# Fitting a helical minibinder to the strands of a DUF2147 protein

A methionine projects from one strand of the target, a DUF2147 domain-containing protein from Hyphomicrobiales, amid hydrophobic patches and many acidic side chains. A 65-residue minibinder was modelled against this surface. All structures and binding effects described here were computed predictions, not experimental findings.

Target sequence: MRRKQLTGWASPLAALVIAFAVQTPASASMDTDVVSGEIRFYECGDNCYLTILSADGEELTGLCAAPECQAWNEVAEMPARFVGRAVTVTIEMGEQTDAEGNVMGEFPAFTRISFDN

Starting binder: NEEIDEMVDEYFDEQFERALRRLRRSNGFLSARAEREFERRFEIMRRNAAPRLRRFLRFRARRRQ

In silico complex, binder last:
């Protein structure tokens, strides 16, 4: 009865895999968001992150992956003069790594930072 | 809300599976100890990242209104 084995194995895993595989890799992850706000703070651990306060009042955190981040990431510090600066950021999916450089997963990233003033 | 919490949990569960597969491919072999250590590092990252992802998803949901 090989038909029973195929249907039994596929049902529990296929339902979860189909839903995530179709929705996660293509539609939601590939959308680009453009957001205006003010820089609140910057922090590093295994990765470096920037937090902005959006115009909607929500704090948004993303990997600091924009060209402007290079100097800050090298010394794990953003100069204080950038706190409170009005910015428009582009949000795409970036990679999180551990201290050894292994890719752990994807996370929202600020890939472009445009200073509005 | 409970829907966003479920999305976050499902997202990180999938990310862990992908990351572990990638690690096994890169090393060719991964001892049980190395897998446990990687899982521990992943859980630390997840604990820190989950609130941030939740806020991002809430922000995106509001923009659709």
């Amino acid at each position: 009865m090989r038909r029973k084995q195929l249907t039994g194995w596929a049902s529990p895993l296929a339902a979860l895999v189909i839903a995530f595989a179709v929705q996660t890799p293509a539609s939601a992850s590939m959308d680009t968001d453009v957001v205006s706000g003010e820089i609140r703070f910057y922090e590093c651990g295994d990765n470096c992150y920037l937090t902005i306060l959006s115009a909607d009042g929500e704090e948004l955190t993303g990997l600091c992956a924009a060209p402007e981040c290079q100097a800050w990431n090298e010394v794990a510090e953003m100069p204080a003069r950038f706190v409170g600066r009005a910015v428009t950021v582009t949000i795409e999916m970036g990679e999180q790594t551990d201290a050894e450089g292994n890719v752990m997963g994807e996370f929202p990233a600020f890939t472009r930072i445009s200073f509005d003033n | 809300n409970e829907e966003i919490d479920e999305m976050v949990d499902e997202y990180f569960d999938e990310q862990f599976e992908r990351a572990l597969r990638r690690l096994r491919r890169s090393n060719g072999f991964l001892s049980a100890r190395a897998e446990r250590e990687f899982e521990r590092r992943f859980e630390i990252m997840r604990r820190n990242a989950a609130p941030r992802l939740r806020r991002f998803l809430r922000f995106r949901a509001r923009r659709r209104q």

That methionine, the target's Met104, was initially surrounded by the binder's Ala19, Phe38, Phe42 and Met45. Binder helix 1 hydrogen-bonded to the backbone of the same strand, while helix 2 ran across the target's Phe107 and Pro108 toward its acidic Glu58. Each round made replacements in the current lead, the best design up to that point, and was judged against it.

## Around the methionine strand

Round 1 introduced E10I/R41S, and the variant was predicted to perform worse than the current lead. Binder position 10 had no steady contact with either side chain. The binder's Arg41 had packed against the target's Asp98 and formed a salt bridge with it, whereas serine only grazed the target's Met104. Losing that charge pair was a plausible cause, although the two replacements were not separated.

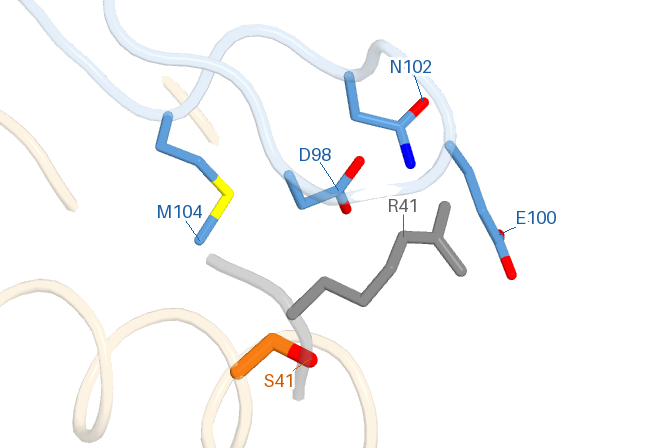
R41S near the target's Asp98, Glu100 and Met104, with the old side chain in gray, the new one in orange and target residues in blue. Here and below, any dashes link polar atoms that lie close in one sampled model; a bond that most other predictions lack is treated as absent in the text.

In round 2, Y11W/A19P had a strongly negative effect on predicted binding. The binder's Tyr11 had hydrogen-bonded to the target's Glu106 backbone, and Ala19 had rested on the target's Met104. The variant could not be placed reliably. Tryptophan lacks tyrosine's hydroxyl and proline disrupts helices, so either could have been responsible.

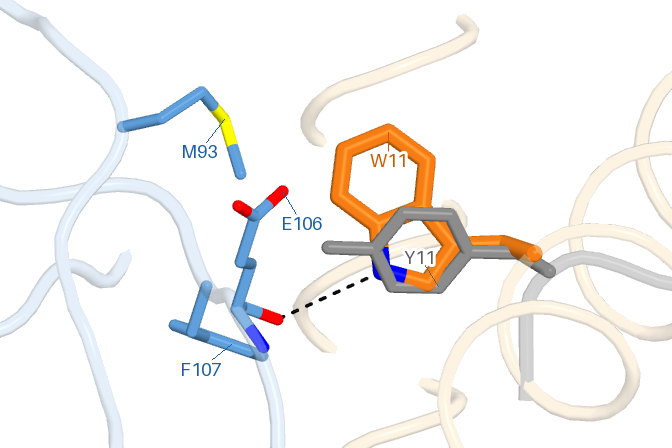
Y11W with the target's Met93, Glu106 and Phe107.

## The middle of helix 2 and its neighbors

Round 3 tried A49E, which was predicted to bind far worse than the current lead. The binder's Ala49 had packed against the target's Phe107, but glutamate left no dependable bound arrangement. A negative charge was probably ill suited to an aromatic patch on an already acidic surface.

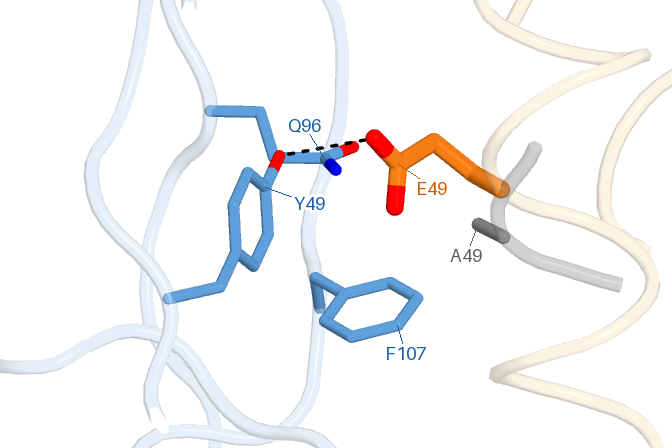
A49E with the target's Tyr49, Gln96 and Phe107.

For R52K, in round 4, the prediction was a gain of affinity, and this variant became the current lead. Like arginine, the binder's Lys52 formed a salt bridge with the target's Glu43 and packed on its Thr61 and Phe107, but it also reached the target's Tyr49. The slimmer side chain may have fitted better while preserving the charge. The gain came despite lost contacts farther along the helix, at binder positions 55, 58 and 59.

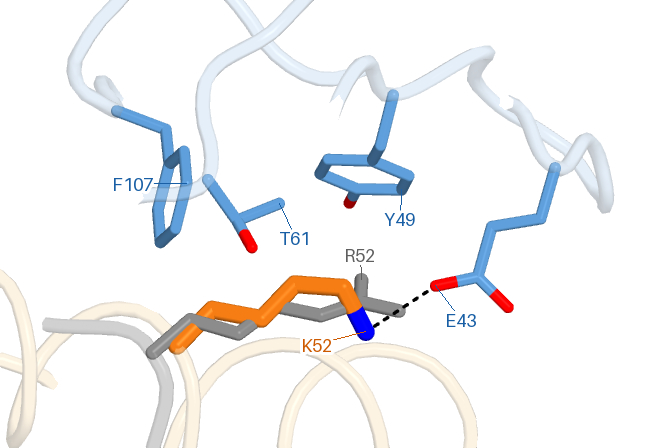
R52K among the target's Glu43, Tyr49, Thr61 and Phe107.

Round 5, N48V, amounted to a neutral change in predicted binding. The binder's Asn48 had only brushed the target's Tyr49, and valine packed against it. The added hydrophobic contact evidently offered little, and it was not kept.

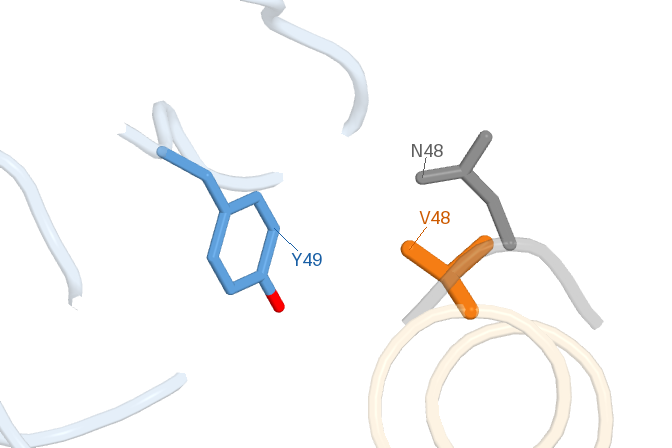
N48V beside the target's Tyr49.

The Y11H/A49H variant of round 6 was predicted to outperform the current lead, and both replacements were carried forward. The binder's His11 retained the hydrogen bond to the target's Glu106 backbone and added packing on that residue. The binder's His49 kept alanine's contact with the target's Phe107, while also packing on and hydrogen-bonding to the target's Tyr49. A ring that can hydrogen-bond without bringing negative charge seemed to suit both places, though neither histidine could be credited alone. The binder's Arg55 and Arg58 also regained their contacts.

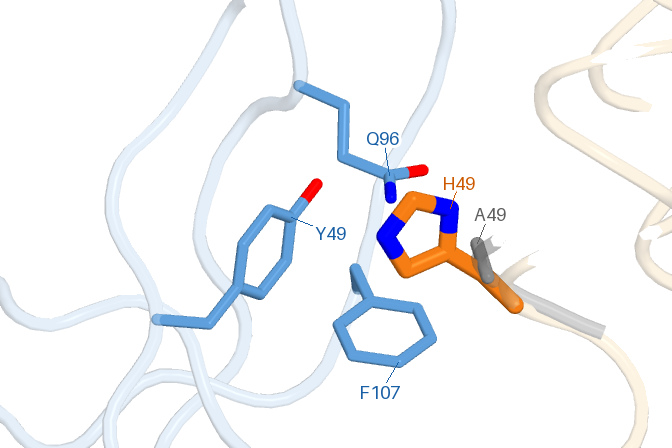
A49H with the target's Tyr49, Gln96 and Phe107.

## Along the C-terminal half of helix 2

In round 7, the predicted effect of E6R/F56Y on binding was neutral, and the current lead stayed. Binder position 6 made no lasting contact before or after. The binder's Tyr56 preserved phenylalanine's packing on the target's Ile91 and Pro108 and added a hydrogen bond to its Asp33. Such a bond must compete with water, which may explain why no benefit appeared.

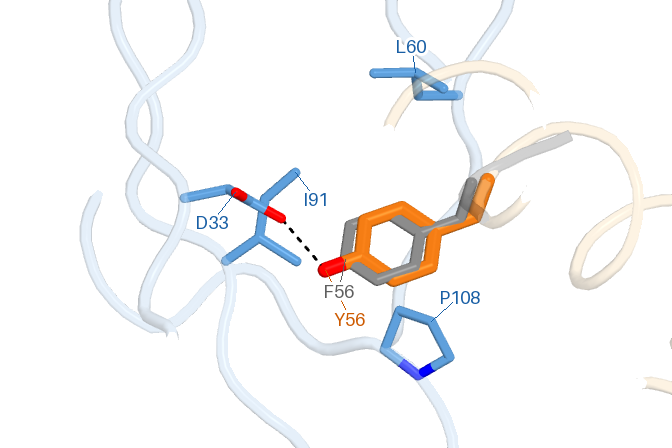
F56Y with the target's Asp33, Ile91 and Pro108.

With R55H/R58Y, round 8 gave a variant expected to bind worse than the current lead. The binder's Arg55 had hydrogen-bonded to the target's Glu59 backbone, and Arg58 had formed a salt bridge with the target's Glu58. The new rings barely reached this strand. Long, positive side chains probably suited its acidic residues better, although the individual costs remained unknown.

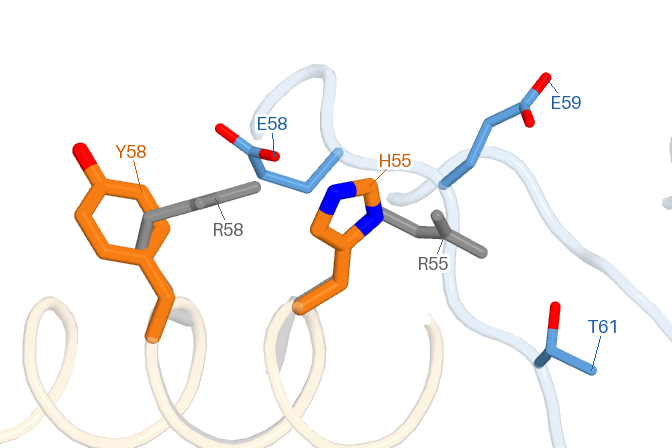
R55H/R58Y opposite the target's Glu58, Glu59 and Thr61.

Round 9 combined H49M/F56Y, with essentially no change in predicted affinity, and neither was retained. The binder's Met49 still packed on the target's Tyr49 and Phe107 but lacked histidine's hydrogen bond, while Tyr56 again bonded to the target's Asp33. The binder's Lys52 and Arg63 lost their salt bridges. Packing at binder position 49 may have been sufficient, unless gains and losses simply cancelled.

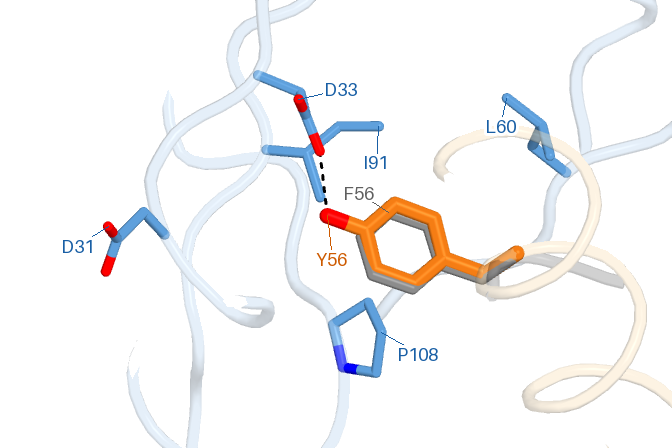
F56Y near the target's Asp33, Leu60, Ile91 and Pro108.

## The strand from Gly105 to Pro108 and nearby contacts

Round 10, Q15N/N27K, was a predicted improvement and became the current lead. The binder's Asn15 kept glutamine's packing on the target's Gly105 and its hydrogen bond to the Glu106 backbone, but no longer packed against Glu106. Binder position 27 had no steady partner in either form. The contacts did not explain the gain; a better fit of the shorter amide and extra positive charge near an acidic target were both possibilities.

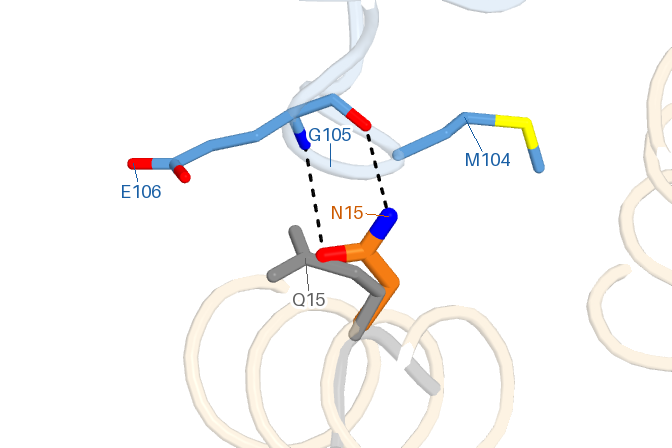
Q15N beside the target's Met104, Gly105 and Glu106.

In round 11, the F12I/L53Y variant was predicted to fall far below the current lead. The binder's Phe12 had packed on the target's Phe107, a contact that isoleucine failed to maintain. At binder position 53, tyrosine lay against the target's Pro108, as leucine had. Lost aromatic packing, crowding by the larger tyrosine, or both could have accounted for the drop.

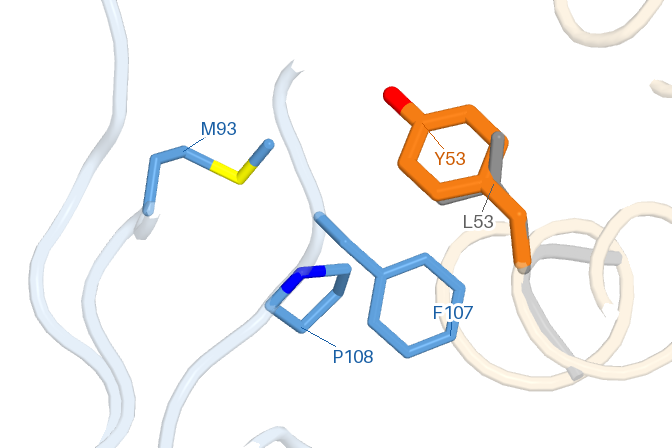
L53Y with the target's Met93, Phe107 and Pro108.

F56K, in round 12, had a sharply negative effect on modelled binding. The binder's Phe56 had covered the target's Ile91 and Pro108, and with lysine no credible complex emerged. Burying a charge against these nonpolar residues was probably costly, however acidic the surrounding surface.

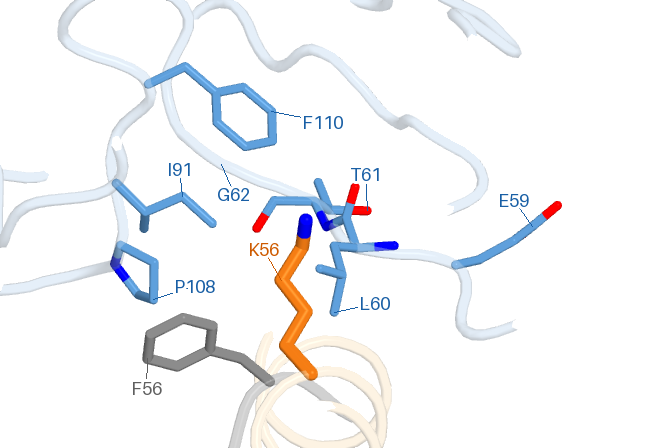
F56K laid onto the earlier design's pose, near the target's Leu60, Ile91 and Pro108.

Round 13 tested H49Y/R55K, predicted to bind about as well as the current lead, which was kept. Tyrosine at binder position 49 packed on the target's Tyr49 and Phe107 without histidine's hydrogen bond. The binder's Lys55 lost arginine's bond to the target's Glu59 backbone, and Lys52 lost its salt bridge with the target's Glu43. These particular polar contacts thus appeared dispensable when packing and positive charge remained.

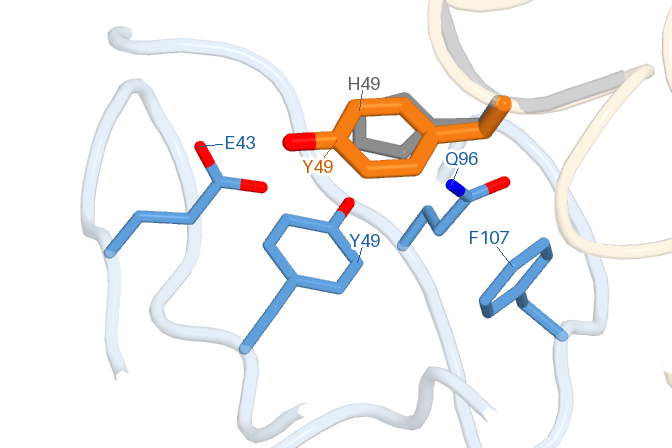
H49Y with the target's Glu43, Tyr49, Gln96 and Phe107.

Round 14 examined F56Y alone, and predicted affinity was about unchanged. The binder's tyrosine once more packed on the target's Ile91 and Pro108 and hydrogen-bonded to its Asp33. With no accompanying replacement, this showed more directly that the hydroxyl was tolerated but added little. Phenylalanine stayed.

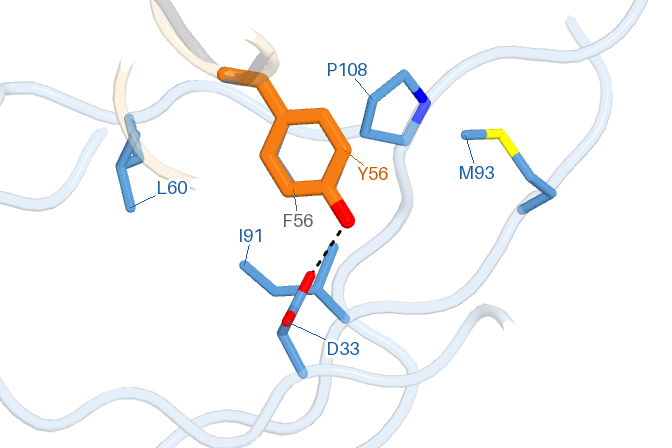
F56Y among the target's Asp33, Ile91, Met93 and Pro108.

## Flanking contacts on both helices

F42Y/F59V, in round 15, came out neutral for predicted binding and was not adopted. The binder's Tyr42 packed on the target's Met104 just as phenylalanine had. The binder's Val59 no longer reached the target's Val35 but retained contact with its Asp56, Glu58 and Leu60. New packing by the binder's Phe56 on the target's Leu60 and Thr61 may have compensated.

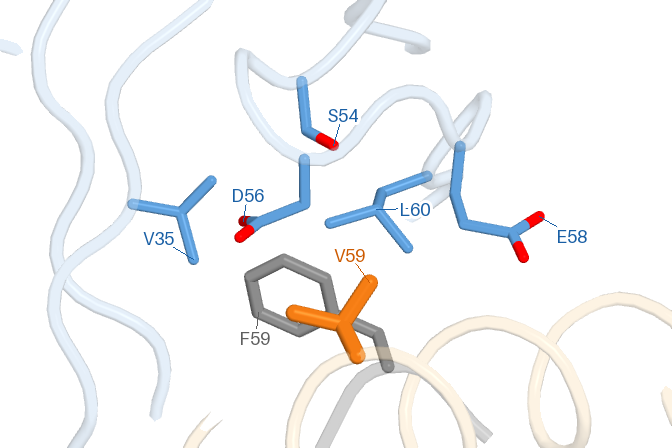
F59V with the target's Val35, Asp56, Glu58 and Leu60.

In round 16, the F12Y/N15E variant was predicted to perform worse than the current lead. The binder's Tyr12 made only glancing contact with the target's Phe107, where phenylalanine had packed. The binder's Glu15 kept asparagine's contacts with the target's Gly105 and Glu106 backbone, but brought a negative charge close to Glu106. Repulsion and looser packing were both reasonable explanations.

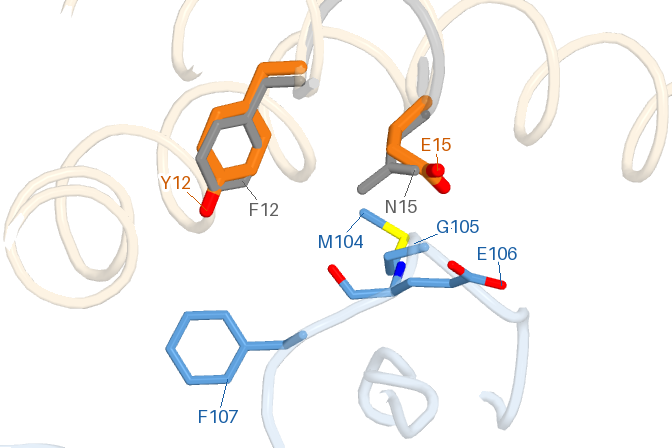
F12Y/N15E along the target's Met104 to Phe107, with the old binder laid onto the new pose.

Round 17 introduced F56V, whose predicted effect was neutral, leaving the current lead in place. The binder's Val56 still packed on the target's Pro108 but fell short of Ile91. Together with the tyrosine and lysine results, this suggested that an uncharged, largely hydrophobic side chain mattered more here than size.

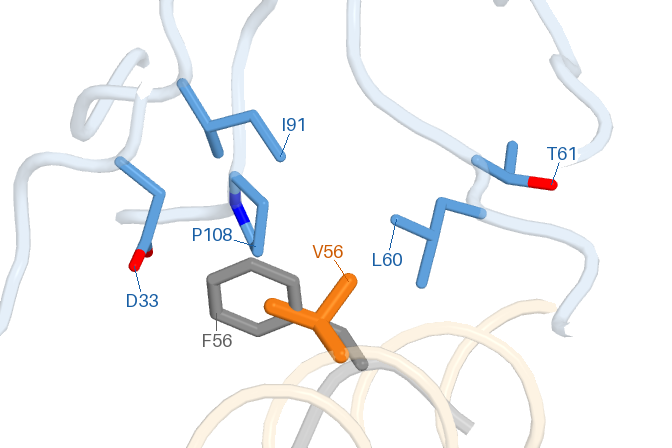
F56V near the target's Leu60, Ile91 and Pro108.

## The interface as a whole

The best design overall came from round 10 and carried Y11H/Q15N/N27K/A49H/R52K. Its interface was modelled with confidence, and it was predicted to bind far better than the starting design.

Final binder: NEEIDEMVDEHFDENFERALRRLRRSKGFLSARAEREFERRFEIMRRNHAPKLRRFLRFRARRRQ

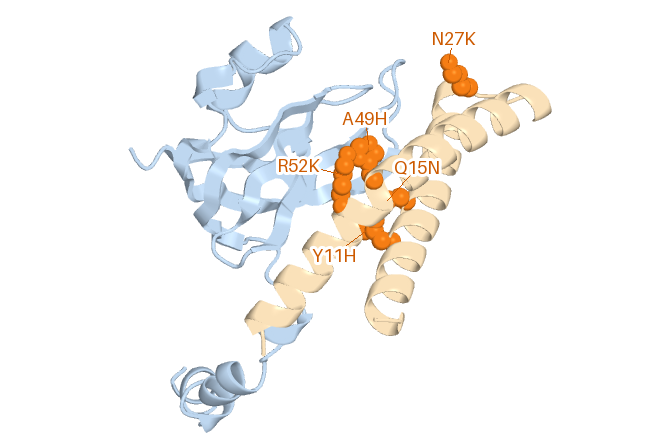
The final complex, with the target in pale blue, the binder in pale orange and side chains that differ from the start as orange spheres.

The predictions favored a hydrophobic center. Binder positions 19, 38, 42 and 45 enclosed the target's Met104, while the binder's Phe12 and Leu53 covered the target's Phe107 and Pro108. Binder position 49 accepted histidine, methionine or tyrosine against the target's aromatic rings, and position 56 accepted phenylalanine, tyrosine or valine.

Around this center, the favored design had histidine at 11 and asparagine at 15 bonding to the target's Glu106 backbone. Positive side chains faced the acidic rim: the binder's Arg41 at the target's Asp98, Lys52 at its Glu43, and Arg55, Arg58 and Arg62 along its Glu58 and Glu59.

The predictions argued most clearly against glutamate at binder position 49 and lysine at 56. Evidence from paired replacements also cautioned against proline within helix 1, glutamate at 15, replacing Phe12, enlarging Leu53 and removing positive charge from the rim.